The target was an HTH arsR-type domain-containing protein.

Target sequence: MKTHTAPQKIDVDAIHKALANPLRREILGWLKNPSEHFSDQDFPLDYGVCAGKFEGRCGLSQSTVSVHLAALQRAGLVTSKRVGQWVFFKRNEAVIQAFIEHLNAEF

Starting minibinder sequence: ESPREEARRLFNEKTRDFFYALVEEAEAGKISQAQLLRKHLRFKNRLTRRLDAAGSDEEAIAIIRQ

Predicted complex (target, then binder):
């Protein structure tokens, strides 16, 4: 077994635009170690962080937080899972790793 | 890994596995979202109370492994 399938595709420009916002970078940082930031969530953190937990952490409205989470998701930097009316967010490690490799190759 | 760290890891693994089983049931339409929440919280709270009563980290590990 000498090769893998195609590498993870990424939208480099969308990722750069999403990361140009300091709150979105901070959200990604929190999601890197969710047990350190969201220990009050009653659901397993490896399933994801419930959208409402970001409101409490940011001190921002639900609509404002939703805009930032949507921008991260459109860039592929986070994924979400819906169970009924709950939405849980996780870092997309494959996309983030591919972006890091892209940066290493170009700079 | 200390016994306390092991107990915490095993607790998280057991409650996570139970939660995922409930998610599968809810996705299959076998339980509602309200039932998922109630069942998960009941399981987690019951296990937590048993661990709070444990006299040692080793006893806590034994409880979780049941």
């Amino acid at each position: 077994m000498k090769t893998h399938t195609a590498p993870q595709k990424i939208d480099v420009d969308a990722i750069h635009k999403a990361l140009a916002n300091p709150l979105r970078r901070e959200i990604l940082g929190w999601l890197k170690n969710p047990s350190e930031h969201f220990s009050d969530q009653d659901f397993p953190l490896d399933y994801g962080v419930c959208a409402g937990k970001f409101e409490g952490r940011c001190g921002l409205s639900q609509s404002t937080v939703s805009v930032h989470l949507a921008a991260l998701q459109r860039a592929g930097l986070v994924t979400s899972k819906r169970v009924g009316q709950w939405v849980f967010f996780k870092r997309n490690e494959a996309v983030i790793q591919a972006f890091i490799e892209h940066l290493n190759a170009e700079f | 890994e200390s016994p306390r760290e092991e107990a915490r890891r095993l607790f998280n693994e057991k409650t996570r596995d139970f939660f995922y089983a409930l998610v599968e049931e809810a996705e299959a339409g076998k339980i509602s979202q309200a039932q998922l929440l109630r069942k998960h919280l009941r399981f987690k709270n019951r296990l937590t109370r048993r661990l709070d009563a444990a006299g040692s980290d080793e006893e806590a590990i034994a409880i979780i492994r049941q």

Every structure and binding outcome described here was predicted by computation, and none was measured.

## Mutant 1: Q33S, H40V, K44Y

In the binder's second helix, Q33 grazed target V83 and G84, H40 lay against target F43, and both H40 and K44 hydrogen-bonded to the target's D42 backbone. The mutant scored far below the starting design. It had no reliable binding position, possibly because those hydrogen bonds were lost, although no single replacement could be blamed.

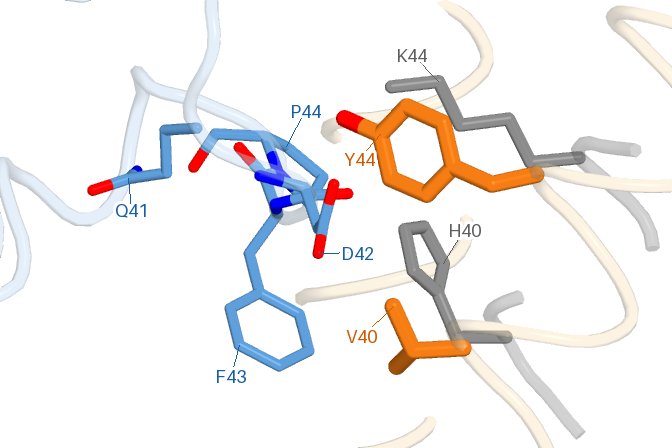
Binder H40V and K44Y near target Q41, D42, F43 and P44, with old side chains gray, new ones orange and target residues blue. Dashes in these pictures mark polar contacts in a single prediction; the discussion ignores those that don't recur across predictions.

## Mutant 2: R16A

R16, in the binder's first helix, touched target P44 and formed a salt bridge with target D46. Alanine left predicted binding about the same, and the starting design was retained. A16 still touched P44, suggesting that the salt bridge was dispensable in this background.

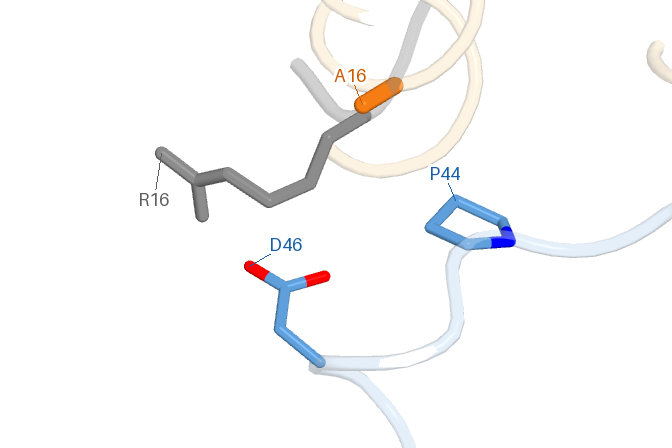
Binder R16A beside target P44 and D46.

## Mutant 3: L37M

L37, in the binder's second helix, rested against target F43 and W86. Methionine was predicted to strengthen binding greatly, and this mutant became the best design so far. M37 kept both contacts and also reached V83 and F88 on the target's strands. Its flexible, unbranched side chain probably fitted this largely aromatic surface better than leucine did.

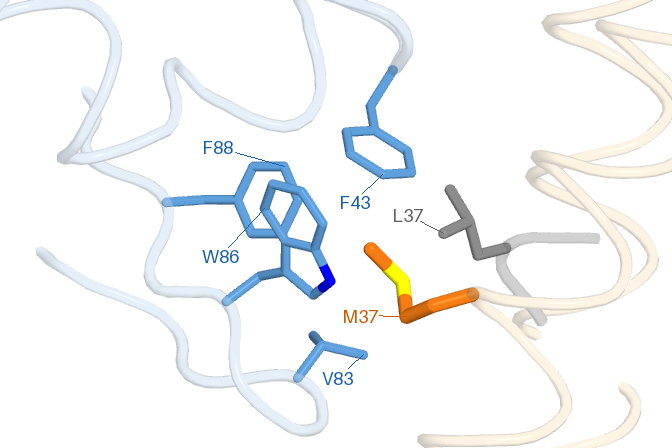
Binder L37M among target F43, V83, W86 and F88.

## Mutant 4: H40F

Binder H40 contacted target F43 and hydrogen-bonded to the D42 backbone. With phenylalanine there, the mutant scored about level with the L37M design and was not kept. F40 retained the F43 contact without the hydrogen bond, while binder Y20 lost contact with target P44. A ring against F43 may have mattered more than the bond.

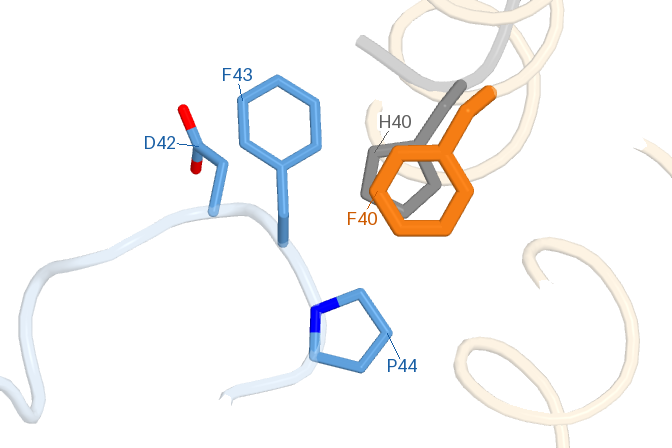
Binder H40F beside target D42, F43 and P44.

## Mutant 5: F19V, Y20L, Q33L

In the best design so far, binder F19 touched target F43, P44 and Y47, while binder Y20 touched P44, D46 and Y47 and hydrogen-bonded to D46. Binder Q33 met target V83 and hydrogen-bonded to the G84 backbone. The mutant was far inferior by the score. No dependable complex emerged, perhaps because aromatic packing and hydrogen-bonding groups were removed together.

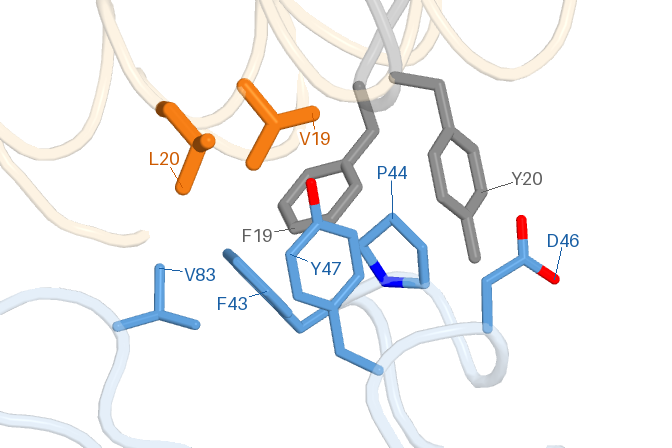
Binder F19V and Y20L near target F43, P44, D46 and Y47.

## Mutant 6: M37K

Binder M37 lay against target F43, V83, W86 and F88. Lysine was predicted to weaken binding sharply relative to the L37M design. The binder's placement became uncertain, suggesting that a charge beside this hydrophobic patch was costly in this background.

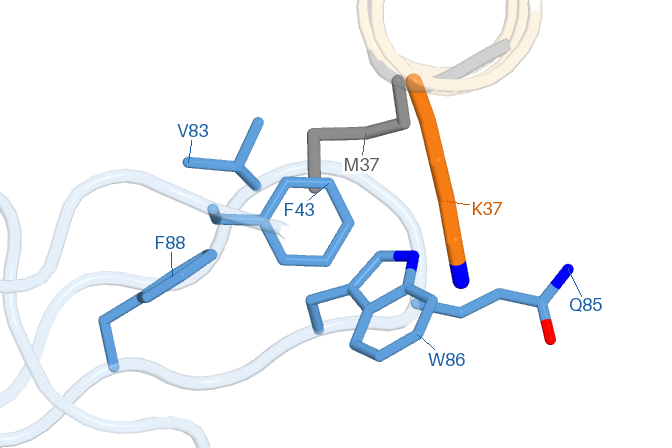
Binder M37K, overlaid on the earlier design's pose, near target F43, V83, W86 and F88.

## Mutant 7: F19M, L36F, L41M

Binder F19 contacted target F43, P44 and Y47, binder L36 brushed V83, and binder L41 touched D42 and F43. The mutant scored far below the best design so far. It yielded no trustworthy interface; loss of the F19 ring was one plausible cause, inseparable from the other replacements.

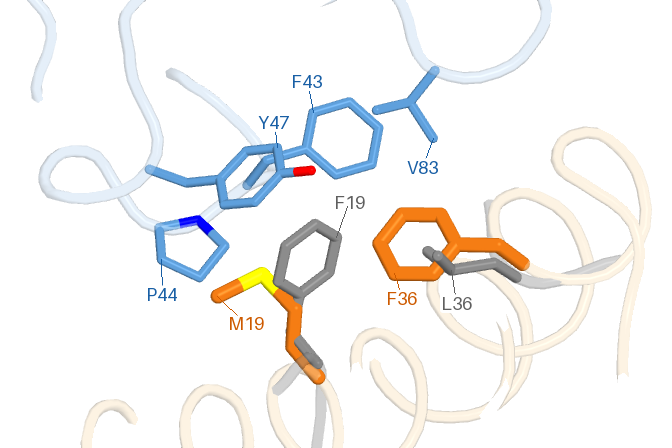
Binder F19M and L36F, overlaid on the earlier design's pose, near target F43, P44, Y47 and V83.

## Mutant 8: R16Y

Binder R16 touched target P44 and D46, forming a salt bridge with the latter. The tyrosine mutant was far inferior to the L37M design by the score. Y16 kept only the P44 contact. Because alanine had lost the same salt bridge harmlessly in the starting design, the contacts did not fully explain the drop.

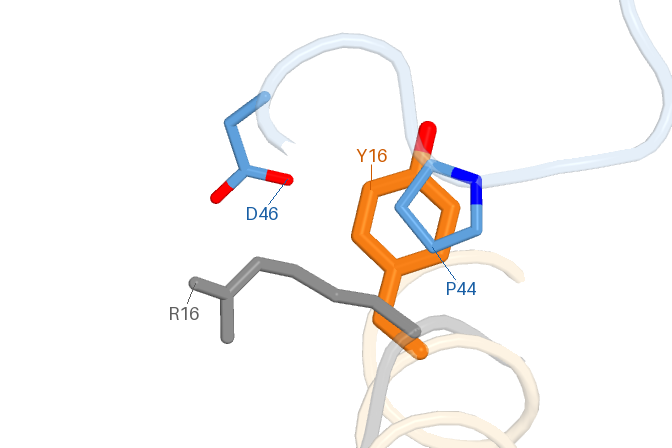
Binder R16Y beside target P44 and D46.

## Mutant 9: Y20W

Y20, in the binder's first helix, contacted target P44, D46 and Y47 and hydrogen-bonded to D46. Tryptophan was predicted to weaken binding greatly against the best design so far. The complex could not be modelled reliably; the larger ring may have been hard to accommodate.

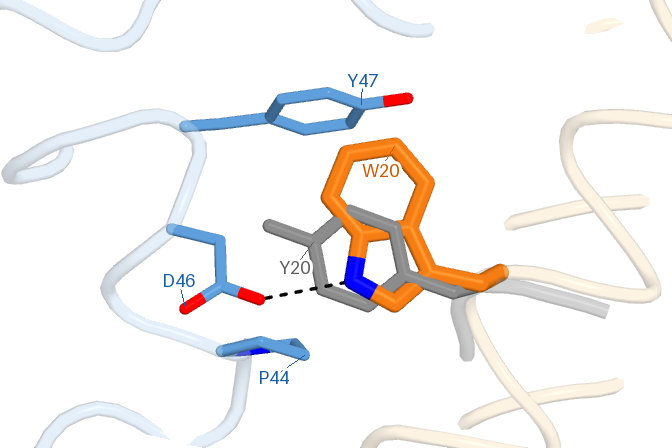
Binder Y20W beside target P44, D46 and Y47.

## Mutant 10: M37W, H40I, K44Y

Binder M37 occupied the target's hydrophobic patch, and binder H40 touched F43. Binder H40 and K44 hydrogen-bonded to the target's D42 backbone, with K44 also forming a salt bridge to D42. The mutant scored far below the L37M design. No convincing arrangement was found, plausibly reflecting crowding at the patch combined with lost polar contacts.

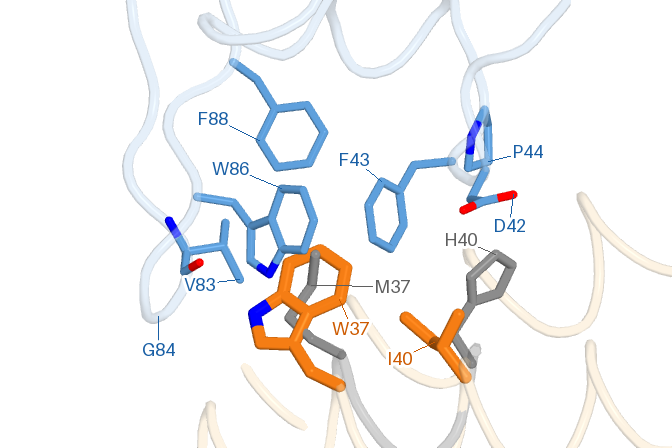
Binder M37W and H40I, overlaid on the earlier design's pose, near target D42, F43, V83, W86 and F88.

## Mutant 11: Q33I

Binder Q33 touched target V83 and hydrogen-bonded to the backbone of G84 in the adjoining loop. By the score, the isoleucine mutant was far inferior to the best design so far. Its position on the target was unresolved. Isoleucine's side chain cannot form hydrogen bonds, so this loop probably favored a polar partner.

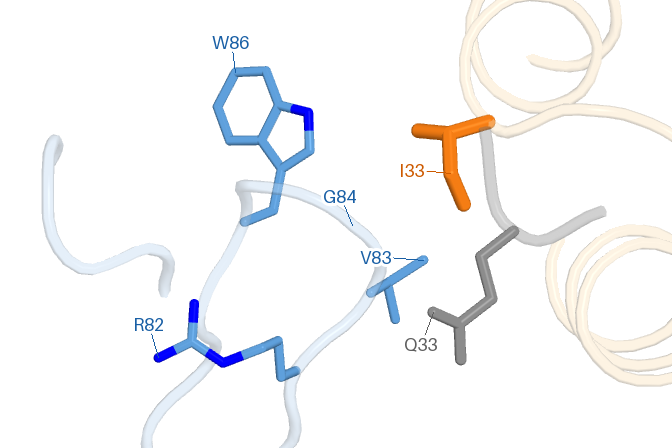
Binder Q33I near target R82, V83, G84 and W86.

## Mutant 12: L36I

L36, in the binder's second helix, made only marginal contact with target V83. The mutant scored below the L37M design. I36 settled against V83, but binder Y20 lost contact with target P44. Branching close to the backbone may have shifted the helices, offsetting the local gain.

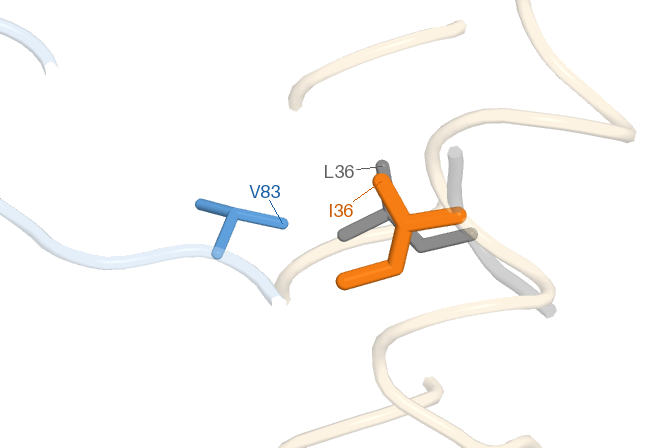
Binder L36I beside target V83.

## Mutant 13: R16H, L41M, K44Y

Binder R16 and K44 formed salt bridges with target D46 and D42, respectively, and binder L41 touched D42 and F43. Together the replacements were predicted to weaken binding greatly relative to the best design so far. No reliable binding mode remained. Losing both charge pairs may have contributed, though the individual effects were not separated.

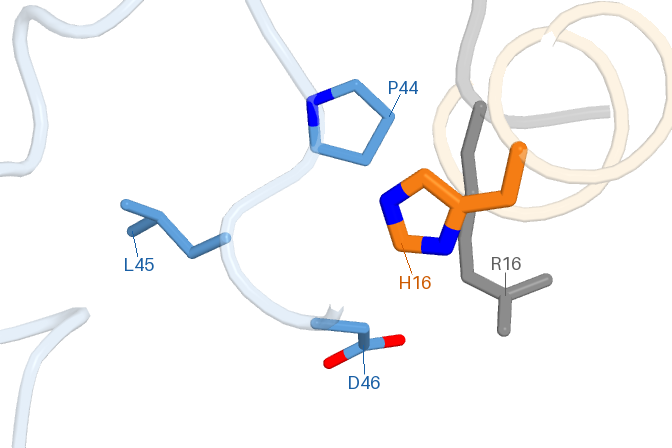
Binder R16H near target P44, L45 and D46.

## Mutant 14: M37Y

Binder M37 contacted target F43, V83, W86 and F88. The tyrosine mutant scored far below the best design so far. It could not be placed with confidence, and a rigid, bulky ring probably fitted poorly where methionine could bend.

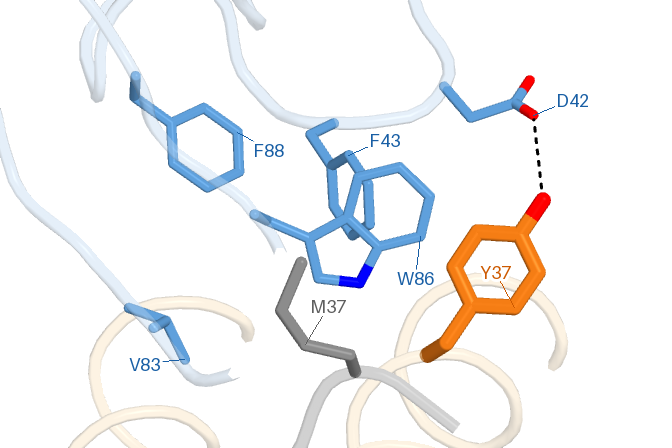
Binder M37Y among target D42, F43, V83, W86 and F88.

## Mutant 15: F19I, Y20F, Q33Y

Binder F19 rested on target F43, P44 and Y47, while binder Y20 and Q33 hydrogen-bonded to target D46 and the G84 backbone, respectively. The mutant was far inferior to the L37M design by the score. Its interface was indeterminate. As in mutants 5 and 7, the F19 ring was gone, a suggestive pattern that no single replacement tested.

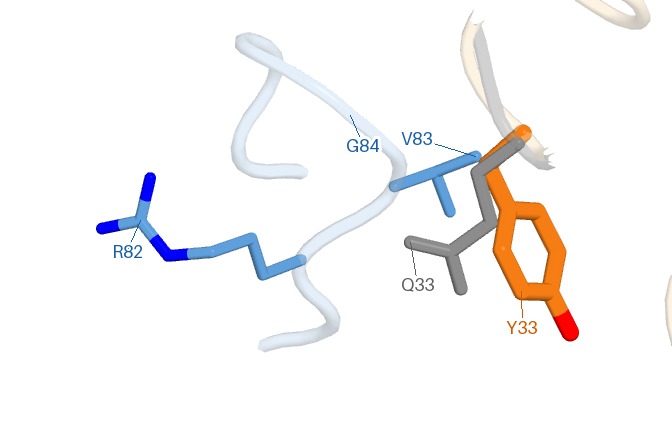
Binder Q33Y, overlaid on the earlier design's pose, near target R82, V83 and G84.

## Mutant 16: R16Y, A26F, M37K

Binder R16 touched target P44 and paired with D46, binder M37 occupied the hydrophobic patch, and A26, in the binder's first helix, had no consistent target contact. The mutant scored above the L37M design and became the best design so far.

Y16 contacted target P44, D46 and Y47, F26 reached target V83 and G84, and K37 lay against target F43 and W86. Binder V23 gained contact with V83, and binder Q33 exchanged packing against V83 for hydrogen bonds to the V83 and Q85 backbones. Binder Y20 lost its P44 contact and D46 hydrogen bond. Since R16Y and M37K had each scored far lower alone, F26 may have supplied an anchor that accommodated them, although A26F was never tested alone.

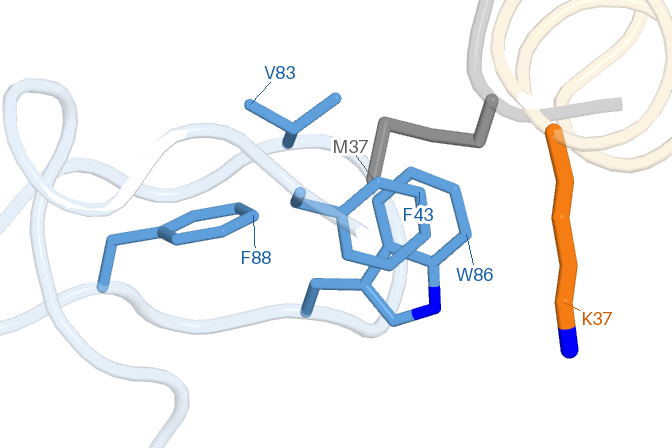
Binder M37K among target F43, V83, W86 and F88.

## Mutant 17: Y20V, Q33T, L51V

Binder Y20 now touched only target Y47. Binder Q33 contacted target G84 and W86 and hydrogen-bonded to the V83 and Q85 backbones, while binder L51, in the second helix, made no stable target contact. The replacements were predicted to strengthen binding over mutant 16, and all were carried forward.

V20 still touched target Y47, T33 contacted target Q85 and W86 and hydrogen-bonded to Q85, and V51 stayed outside the interface. Smaller side chains apparently sufficed, with threonine preserving a polar partner for the loop, but the gain could not be assigned to one replacement.

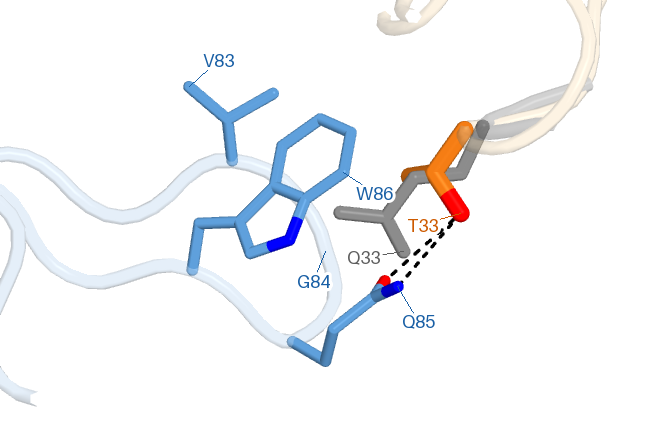
Binder Q33T near target V83, G84, Q85 and W86.

## Mutant 18: F26Y

Binder F26 rested against target V83 and G84. The tyrosine mutant scored far below mutant 17. Y26 contacted target F43 and W86 instead, suggesting that the added hydroxyl suited the original site poorly and repositioned the binder.

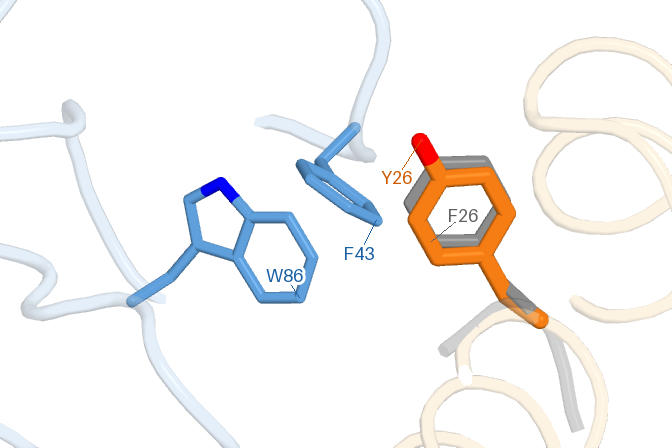
Binder F26Y near target F43 and W86, with the old binder overlaid on the new pose.

## Overall comparison and target preferences

Mutant 17 was the best design overall, scoring far above the start with a confidently predicted interface. Relative to the start, it carried R16Y, Y20V, A26F, Q33T, L37K and L51V.

Final sequence: ESPREEARRLFNEKTYDFFVALVEEFEAGKISTAQLKRKHLRFKNRLTRRVDAAGSDEEAIAIIRQ

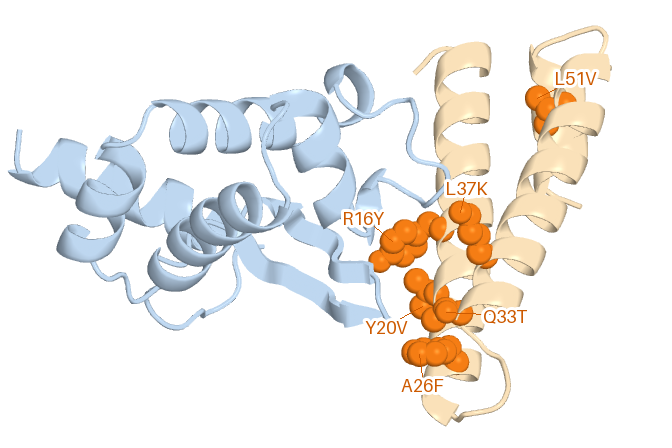
The final complex, with the target pale blue, the binder pale orange and side chains differing from the start as orange spheres.

On the binder's first helix, the predictions favored an aromatic and hydrophobic face: Y16, F19 and V20 over the target surface around P44 and Y47, and V23 and F26 against target V83. On the second helix, they favored a hydrogen-bonding side chain at 33 for the target's G84–Q85 loop, leucine at 36, and a long, flexible side chain at 37 against target F43 and W86. Methionine served there, whereas lysine did so only alongside Y16 and F26. A ring at binder position 40, together with L41 and K44, engaged the target's D42–F43 loop.

The predictions disfavored bulky aromatics at binder position 37, tryptophan at 20, tyrosine at 26, isoleucine at 33 or 36, and every combination that replaced F19 or K44, with each preference established only in the backgrounds tested.